# Reading a minibinder interface, round by round

A lone histidine sits among the hydrophobic and acidic side chains of this largely helical site. It belongs to an ImmA/IrrE family metallo-endopeptidase from Arthrobacter, possibly one domain of it, the target of a 72-residue minibinder.

Target: MKLDKIAADLGVSVREGPVPTGWWGAYDWRDHSITLVPGLAPIQYKHVFAHELGHAFYRHVGTSHRMEEQASIWAAHQLIDTPAFLEAAFGADTHIGIAAILEVMPADVETYLGSMDDRIFEQLMEVMSTIKSC

Starting binder: SELNRQFLNIIKLFLYASELTGRSVEEPLEFLKKKGVIAIGEEDGYYIFEMPELTDEQIEEILDHFREILRR

In silico complex, binder last:
Amino acid sequence: MKLDKIAADLGVSVREGPVPTGWWGAYDWRDHSITLVPGLAPIQYKHVFAHELGHAFYRHVGTSHRMEEQASIWAAHQLIDTPAFLEAAFGADTHIGIAAILEVMPADVETYLGSMDDRIFEQLMEVMSTIKSC
Amino acid sequence: SELNRQFLNIIKLFLYASELTGRSVEEPLEFLKKKGVIAIGEEDGYYIFEMPELTDEQIEEILDHFREILRR
């Protein structure tokens, strides 16, 4: 699993257990560990795990809106492969449909769209031009 | 046509992402209108369009304009 390899490369330990009320996962900088709530559906599990890995990647200490945003953006770009996104964008008319094709949460696609630079849309336009000429 | 459907998917996504990133959609919507692609409503953050069957040349004109907007 790609996320498991990332965790191994970062040297972060991953366990299942309780987290603060309202959370689905937590990263603890003090022991470089991730805790995930039990019972997450596979797509939810990927989403939460990738987010906490973002905190681990950046070695975030404490919490802030900016650190949460940074972790979410990092996670979305790990979960969404750009070539797969470009292909999915032609097959669905909403980010929700794209998320279904990519097997990620709609929030992951929304974050990907809101955080990618203009080059992705230039690539979409270029792919569209290529399809047109065939 | 399938090409026109795929084109419509891409322009809807472009406008959706533009609003997410704080870009004005007024200019792209006005250009689309000039080319016969008219926003007639909005649902779930996506524009609903009425449009004729566009030629390949018309599609490329719209894509060129969108590329120009992106480069500003």
């Amino acid at each position: 699993m790609k996320l498991d390899k990332i965790a191994a490369d970062l040297g972060v330990s991953v366990r299942e257990g309780p987290v603060p009320t309202g959370w689905w996962g937590a990263y603890d900088w003090r022991d470089h560990s991730i805790t995930l709530v039990p019972g997450l559906a596979p797509i939810q599990y990927k989403h939460v795990f990738a987010h906490e890995l973002g905190h681990a990647f950046y070695r975030h200490v404490g919490t802030s809106h900016r650190m949460e945003e940074q972790a979410s953006i990092w996670a979305a770009h790990q979960l969404i492969d750009t070539p797969a996104f470009l292909e999915a964008a032609f097959g669905a008319d909403t980010h929700i449909g794209i998320a279904a094709i990519l097997e990620v949460m709609p929030a992951d696609v929304e974050t990907y769209l809101g955080s990618m630079d203009d080059r992705i849309f230039e690539q979409l336009m270029e792919v569209m031009s290529t399809i047109k000429s065939c | 046509s399938e090409l026109n459907r795929q084109f419509l998917n891409i322009i809807k996504l472009f406008l959706y992402a533009s609003e997410l990133t704080g870009r004005s959609v007024e200019e792209p919507l006005e250009f689309l209108k000039k080319k016969g692609v008219i926003a007639i409503g909005e649902e779930d953050g996506y524009y609903i369009f009425e449009m004729p069957e566009l030629t390949d040349e018309q599609i490329e004109e719209i894509l060129d304009h969108f590329r120009e907007i992106l480069r500003r």

All structures and binding effects here are computed, not measured. Each round makes replacements in the binder and is compared with the baseline, the best design so far.

## Round 1

Problem: What follows from N9T in helix 1 together with F66L in helix 3?

Solution: The pair is predicted to destabilize the complex greatly. N9 hydrogen-bonds to the backbone of target F90, whereas the shorter threonine only rests against A89 and F90. Position 66 trades target M125 for F121. Either change could be responsible.

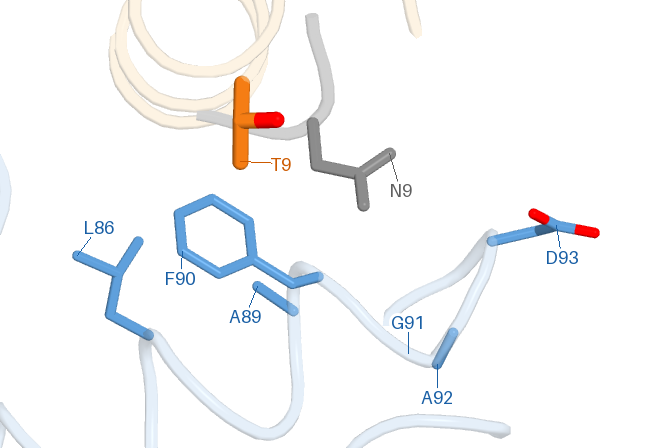
N9T near target F90, A92 and D93, with the old side chain gray, the new orange and target residues blue. In every panel, a dashed line is a polar contact in that particular model; the discussion ignores those that don't recur across predictions.

## Round 2

Problem: How does the binder fare with I10L in helix 1 and D56N in helix 3?

Solution: Together they are predicted to stabilize the complex and become the baseline. L10 keeps target F90 and L124 while exchanging A89 for M125. N56 adds a hydrogen bond to the target's K132 backbone, plausibly through an amide donor that aspartate lacks. The credit cannot be divided.

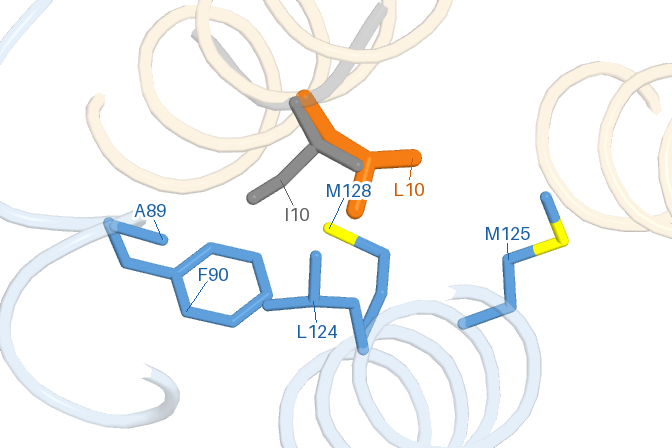
I10L beside target F90, L124 and M125.

## Round 3

Problem: What does E60H do in helix 3?

Solution: It is predicted to destabilize the complex. Glutamate forms a salt bridge with target K132 and a hydrogen bond with S129. Histidine bonds to the S129 backbone but loses K132, suggesting that the negative charge matters.

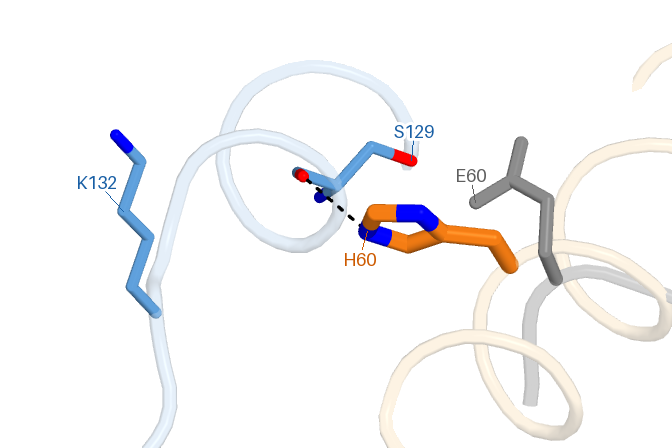
E60H with target S129 and K132.

## Round 4

Problem: What is the effect of Y46R in strand 2?

Solution: Strong destabilization is predicted. Like tyrosine, arginine touches target T94 and hydrogen-bonds to H95, but the bond to the H95 backbone disappears, as does binder Y16's bond to E110. The rigid ring may position this edge better than a flexible chain.

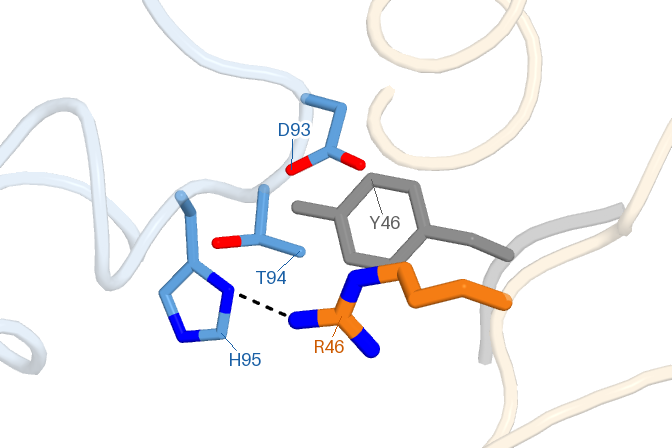
Y46R near target T94 and H95.

## Round 5

Problem: What happens with T21I, at the end of helix 1?

Solution: This replacement is predicted to stabilize the complex and joins the baseline. Both residues lie against target G114, and binder L10 now reaches F121. Glycine leaves room that a larger, nonpolar neighbor may fill better.

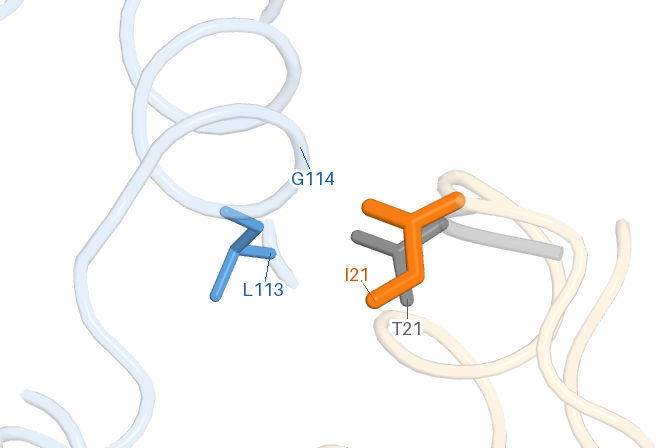
T21I beside target L113 and G114.

## Round 6

Problem: How does helix 3 respond to L63R?

Solution: The complex is predicted to be far less stable. Leucine nestles against target M125 and M128. Arginine gains a hydrogen bond to S129 but leaves M128, while binder L10 loses F121 and M125. A charge probably suits this methionine patch poorly.

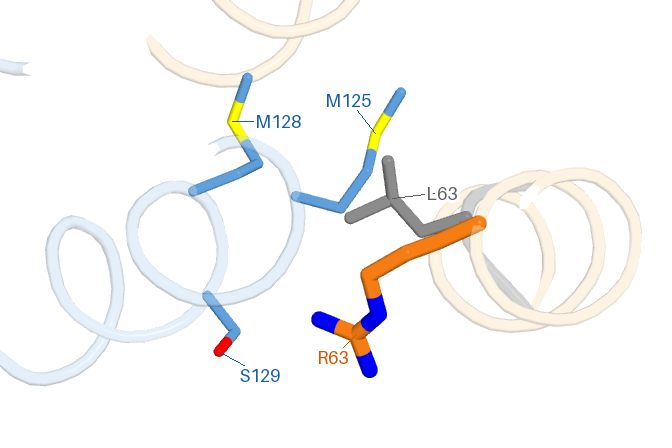
L63R among target M125, M128 and S129.

## Round 7

Problem: What comes of L3I, near the start of helix 1?

Solution: Stabilization is predicted, so the baseline takes I3. Isoleucine keeps target I131 and K132 but releases M128, and binder Q6 gains I131. These small shifts do not clearly explain the gain.

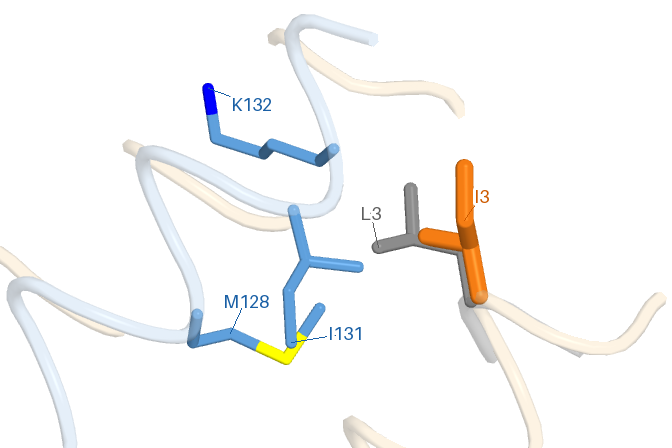
L3I with target M128, I131 and K132.

## Round 8

Problem: What if Y46E in the strand accompanies L63R?

Solution: The combination is predicted to destabilize the complex severely. E46 keeps tyrosine's hydrogen bonds to target H95, and R63 touches both methionines, but binder L10 loses F90 and F121. Since L63R is already costly alone, glutamate's contribution is unclear.

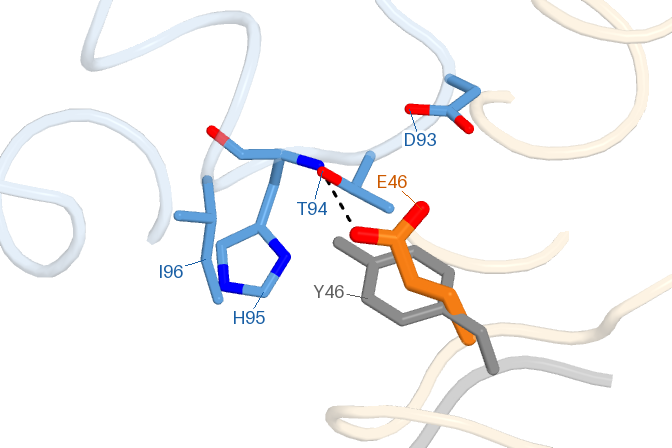
Y46E near target T94 and H95.

## Round 9

Problem: Where does L13P, midway along helix 1, lead when paired with Y46E?

Solution: A large loss of stability is predicted, with no reliable binding arrangement. The baseline's L13 fits against target I98 and L113, and Y46 bonds to H95. Proline may disrupt the helix, though neither replacement is isolated.

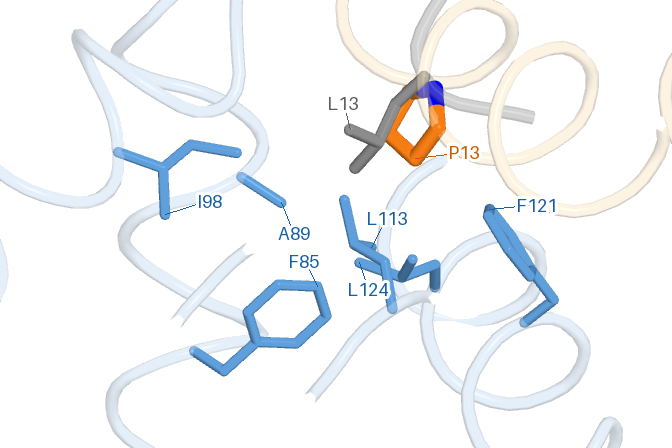
L13P overlaid on the earlier design's pose, near target I98 and L113.

## Round 10

Problem: What does Y16Q mean for helix 1?

Solution: Alone, it is predicted to destabilize the complex sharply, leaving the binder's placement uncertain. Tyrosine lies against target H95 and L113 and hydrogen-bonds to E110. Glutamine can form hydrogen bonds too, but presumably lacks the necessary reach and flat surface.

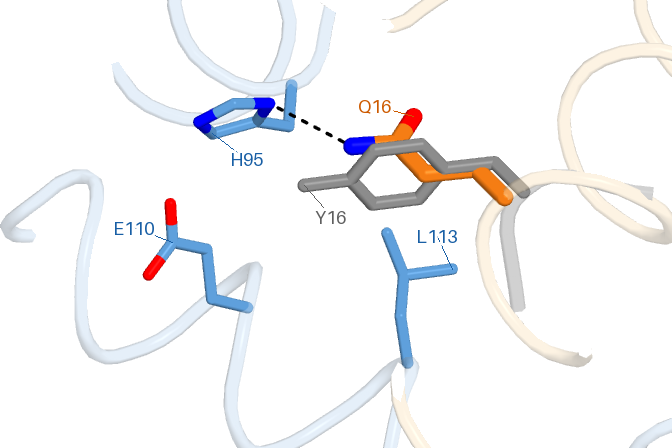
Y16Q with target H95, E110 and L113.

## Round 11

Problem: How do F14I in helix 1 and E60N in helix 3 play out?

Solution: Predicted stability falls steeply, and no dependable docked structure emerges. The pair removes the ring that meets target F121 and M125 and the charge that pairs with K132. Either loss could matter.

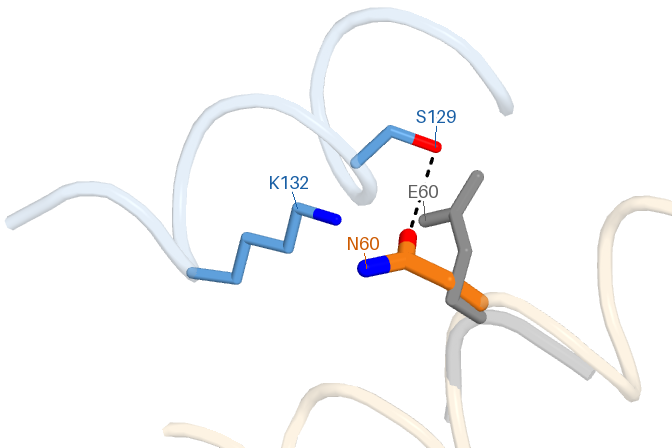
E60N beside target S129 and K132.

## Round 12

Problem: What results from L10Y in helix 1 with L70I in helix 3?

Solution: They are predicted to destabilize the complex heavily. Y10 keeps target L124 and M128 but loses F90, F121 and M125, and binder N9's bonds to the target backbone vanish. I70 keeps leucine's partners, so tyrosine's bulk is the likelier, though unproven, cause.

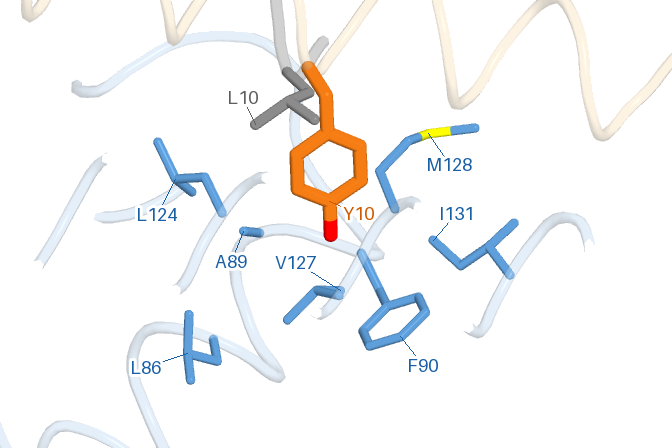
L10Y near target F90, L124 and M128.

## Round 13

Problem: What about A17R in helix 1 with A39P in a loop?

Solution: The pair is predicted to stabilize the complex and enters the baseline. Arginine keeps alanine's contacts with target L113 and F121, adding hydrogen bonds to the L113 and M116 backbones and a salt bridge to D118. Position 39 has no lasting target contact either way, so arginine probably drives the gain, though it is not tested alone.

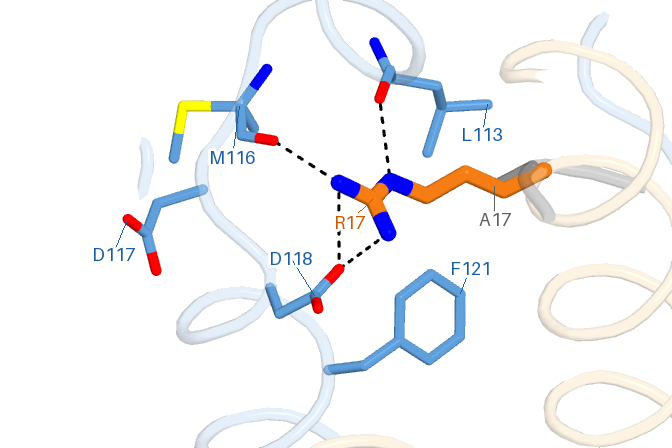
A17R among target L113, M116, D118 and F121.

## Round 14

Problem: What does F14W change in helix 1?

Solution: Predicted stability is essentially unchanged, and F14 stays. Tryptophan keeps target F121 and adds M125, so the larger ring seems to fit without a clear benefit.

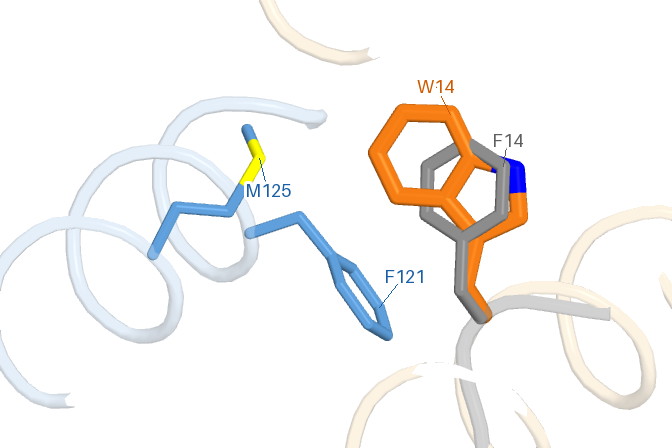
F14W with target F121 and M125.

## Round 15

Problem: How do K33R in helix 2 and N56E in helix 3 compare with the baseline?

Solution: The complex is predicted to be about as stable, and neither is kept. Position 33 engages no target residue consistently. E56 still touches target K132 without the backbone hydrogen bond, suggesting that bond is dispensable.

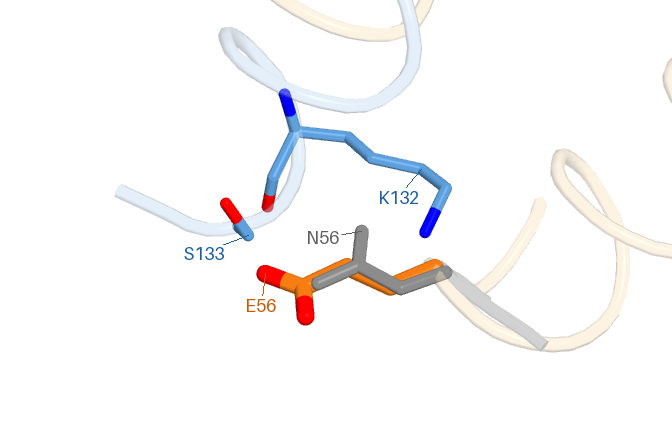
N56E near target K132 and S133.

## Round 16

Problem: What follows from R23P in a loop and E60P in helix 3?

Solution: Major destabilization is predicted. P23 loses the salt bridge to target D118. P60 still touches K132 but loses that salt bridge and the S129 hydrogen bond, and may distort its helix. Their separate costs are unknown.

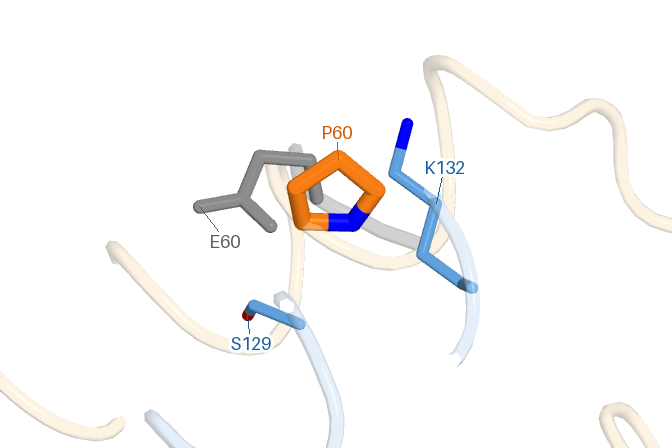
E60P beside target S129 and K132.

## The resulting design

The best design comes from round 13 and carries L3I, I10L, A17R, T21I, A39P and D56N. It is predicted to form a far more stable complex than the starting binder.

Final binder: SEINRQFLNLIKLFLYRSELIGRSVEEPLEFLKKKGVIPIGEEDGYYIFEMPELTNEQIEEILDHFREILRR

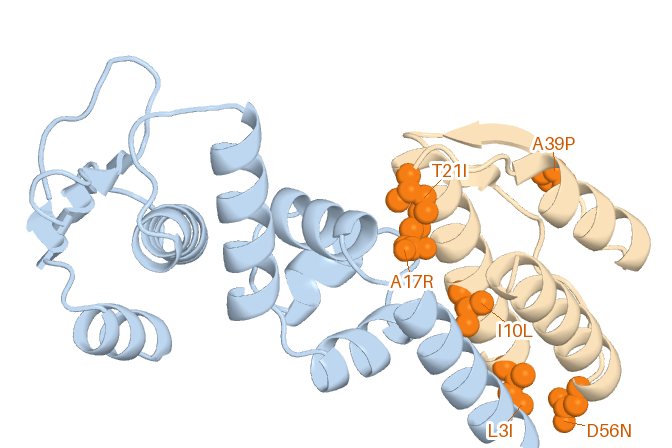
The whole final complex, target pale blue and binder pale orange, with side chains that differ from the start as orange spheres.

## What this target wants

The predictions favor a hydrophobic center: binder L10, L13 and L63 and an aromatic residue at 14, covering target F90, L113, F121, M125 and M128. Isoleucine suits positions 3 and 21 at the ends of helix 1.

Around that center, they favor tyrosines at binder 16 and 46 beside target H95, and glutamate at 60 facing K132. With less certainty, they favor N9 against the target's F90 and A92 backbones and arginines at 17 and 23 facing D118. Position 56 appears more tolerant.

The predictions argue against arginine at 63, replacing either tyrosine with a flexible polar side chain, and removing the charge at 60. On evidence from paired replacements only, they also discourage a bulky ring at 10 and proline within the contacting helices.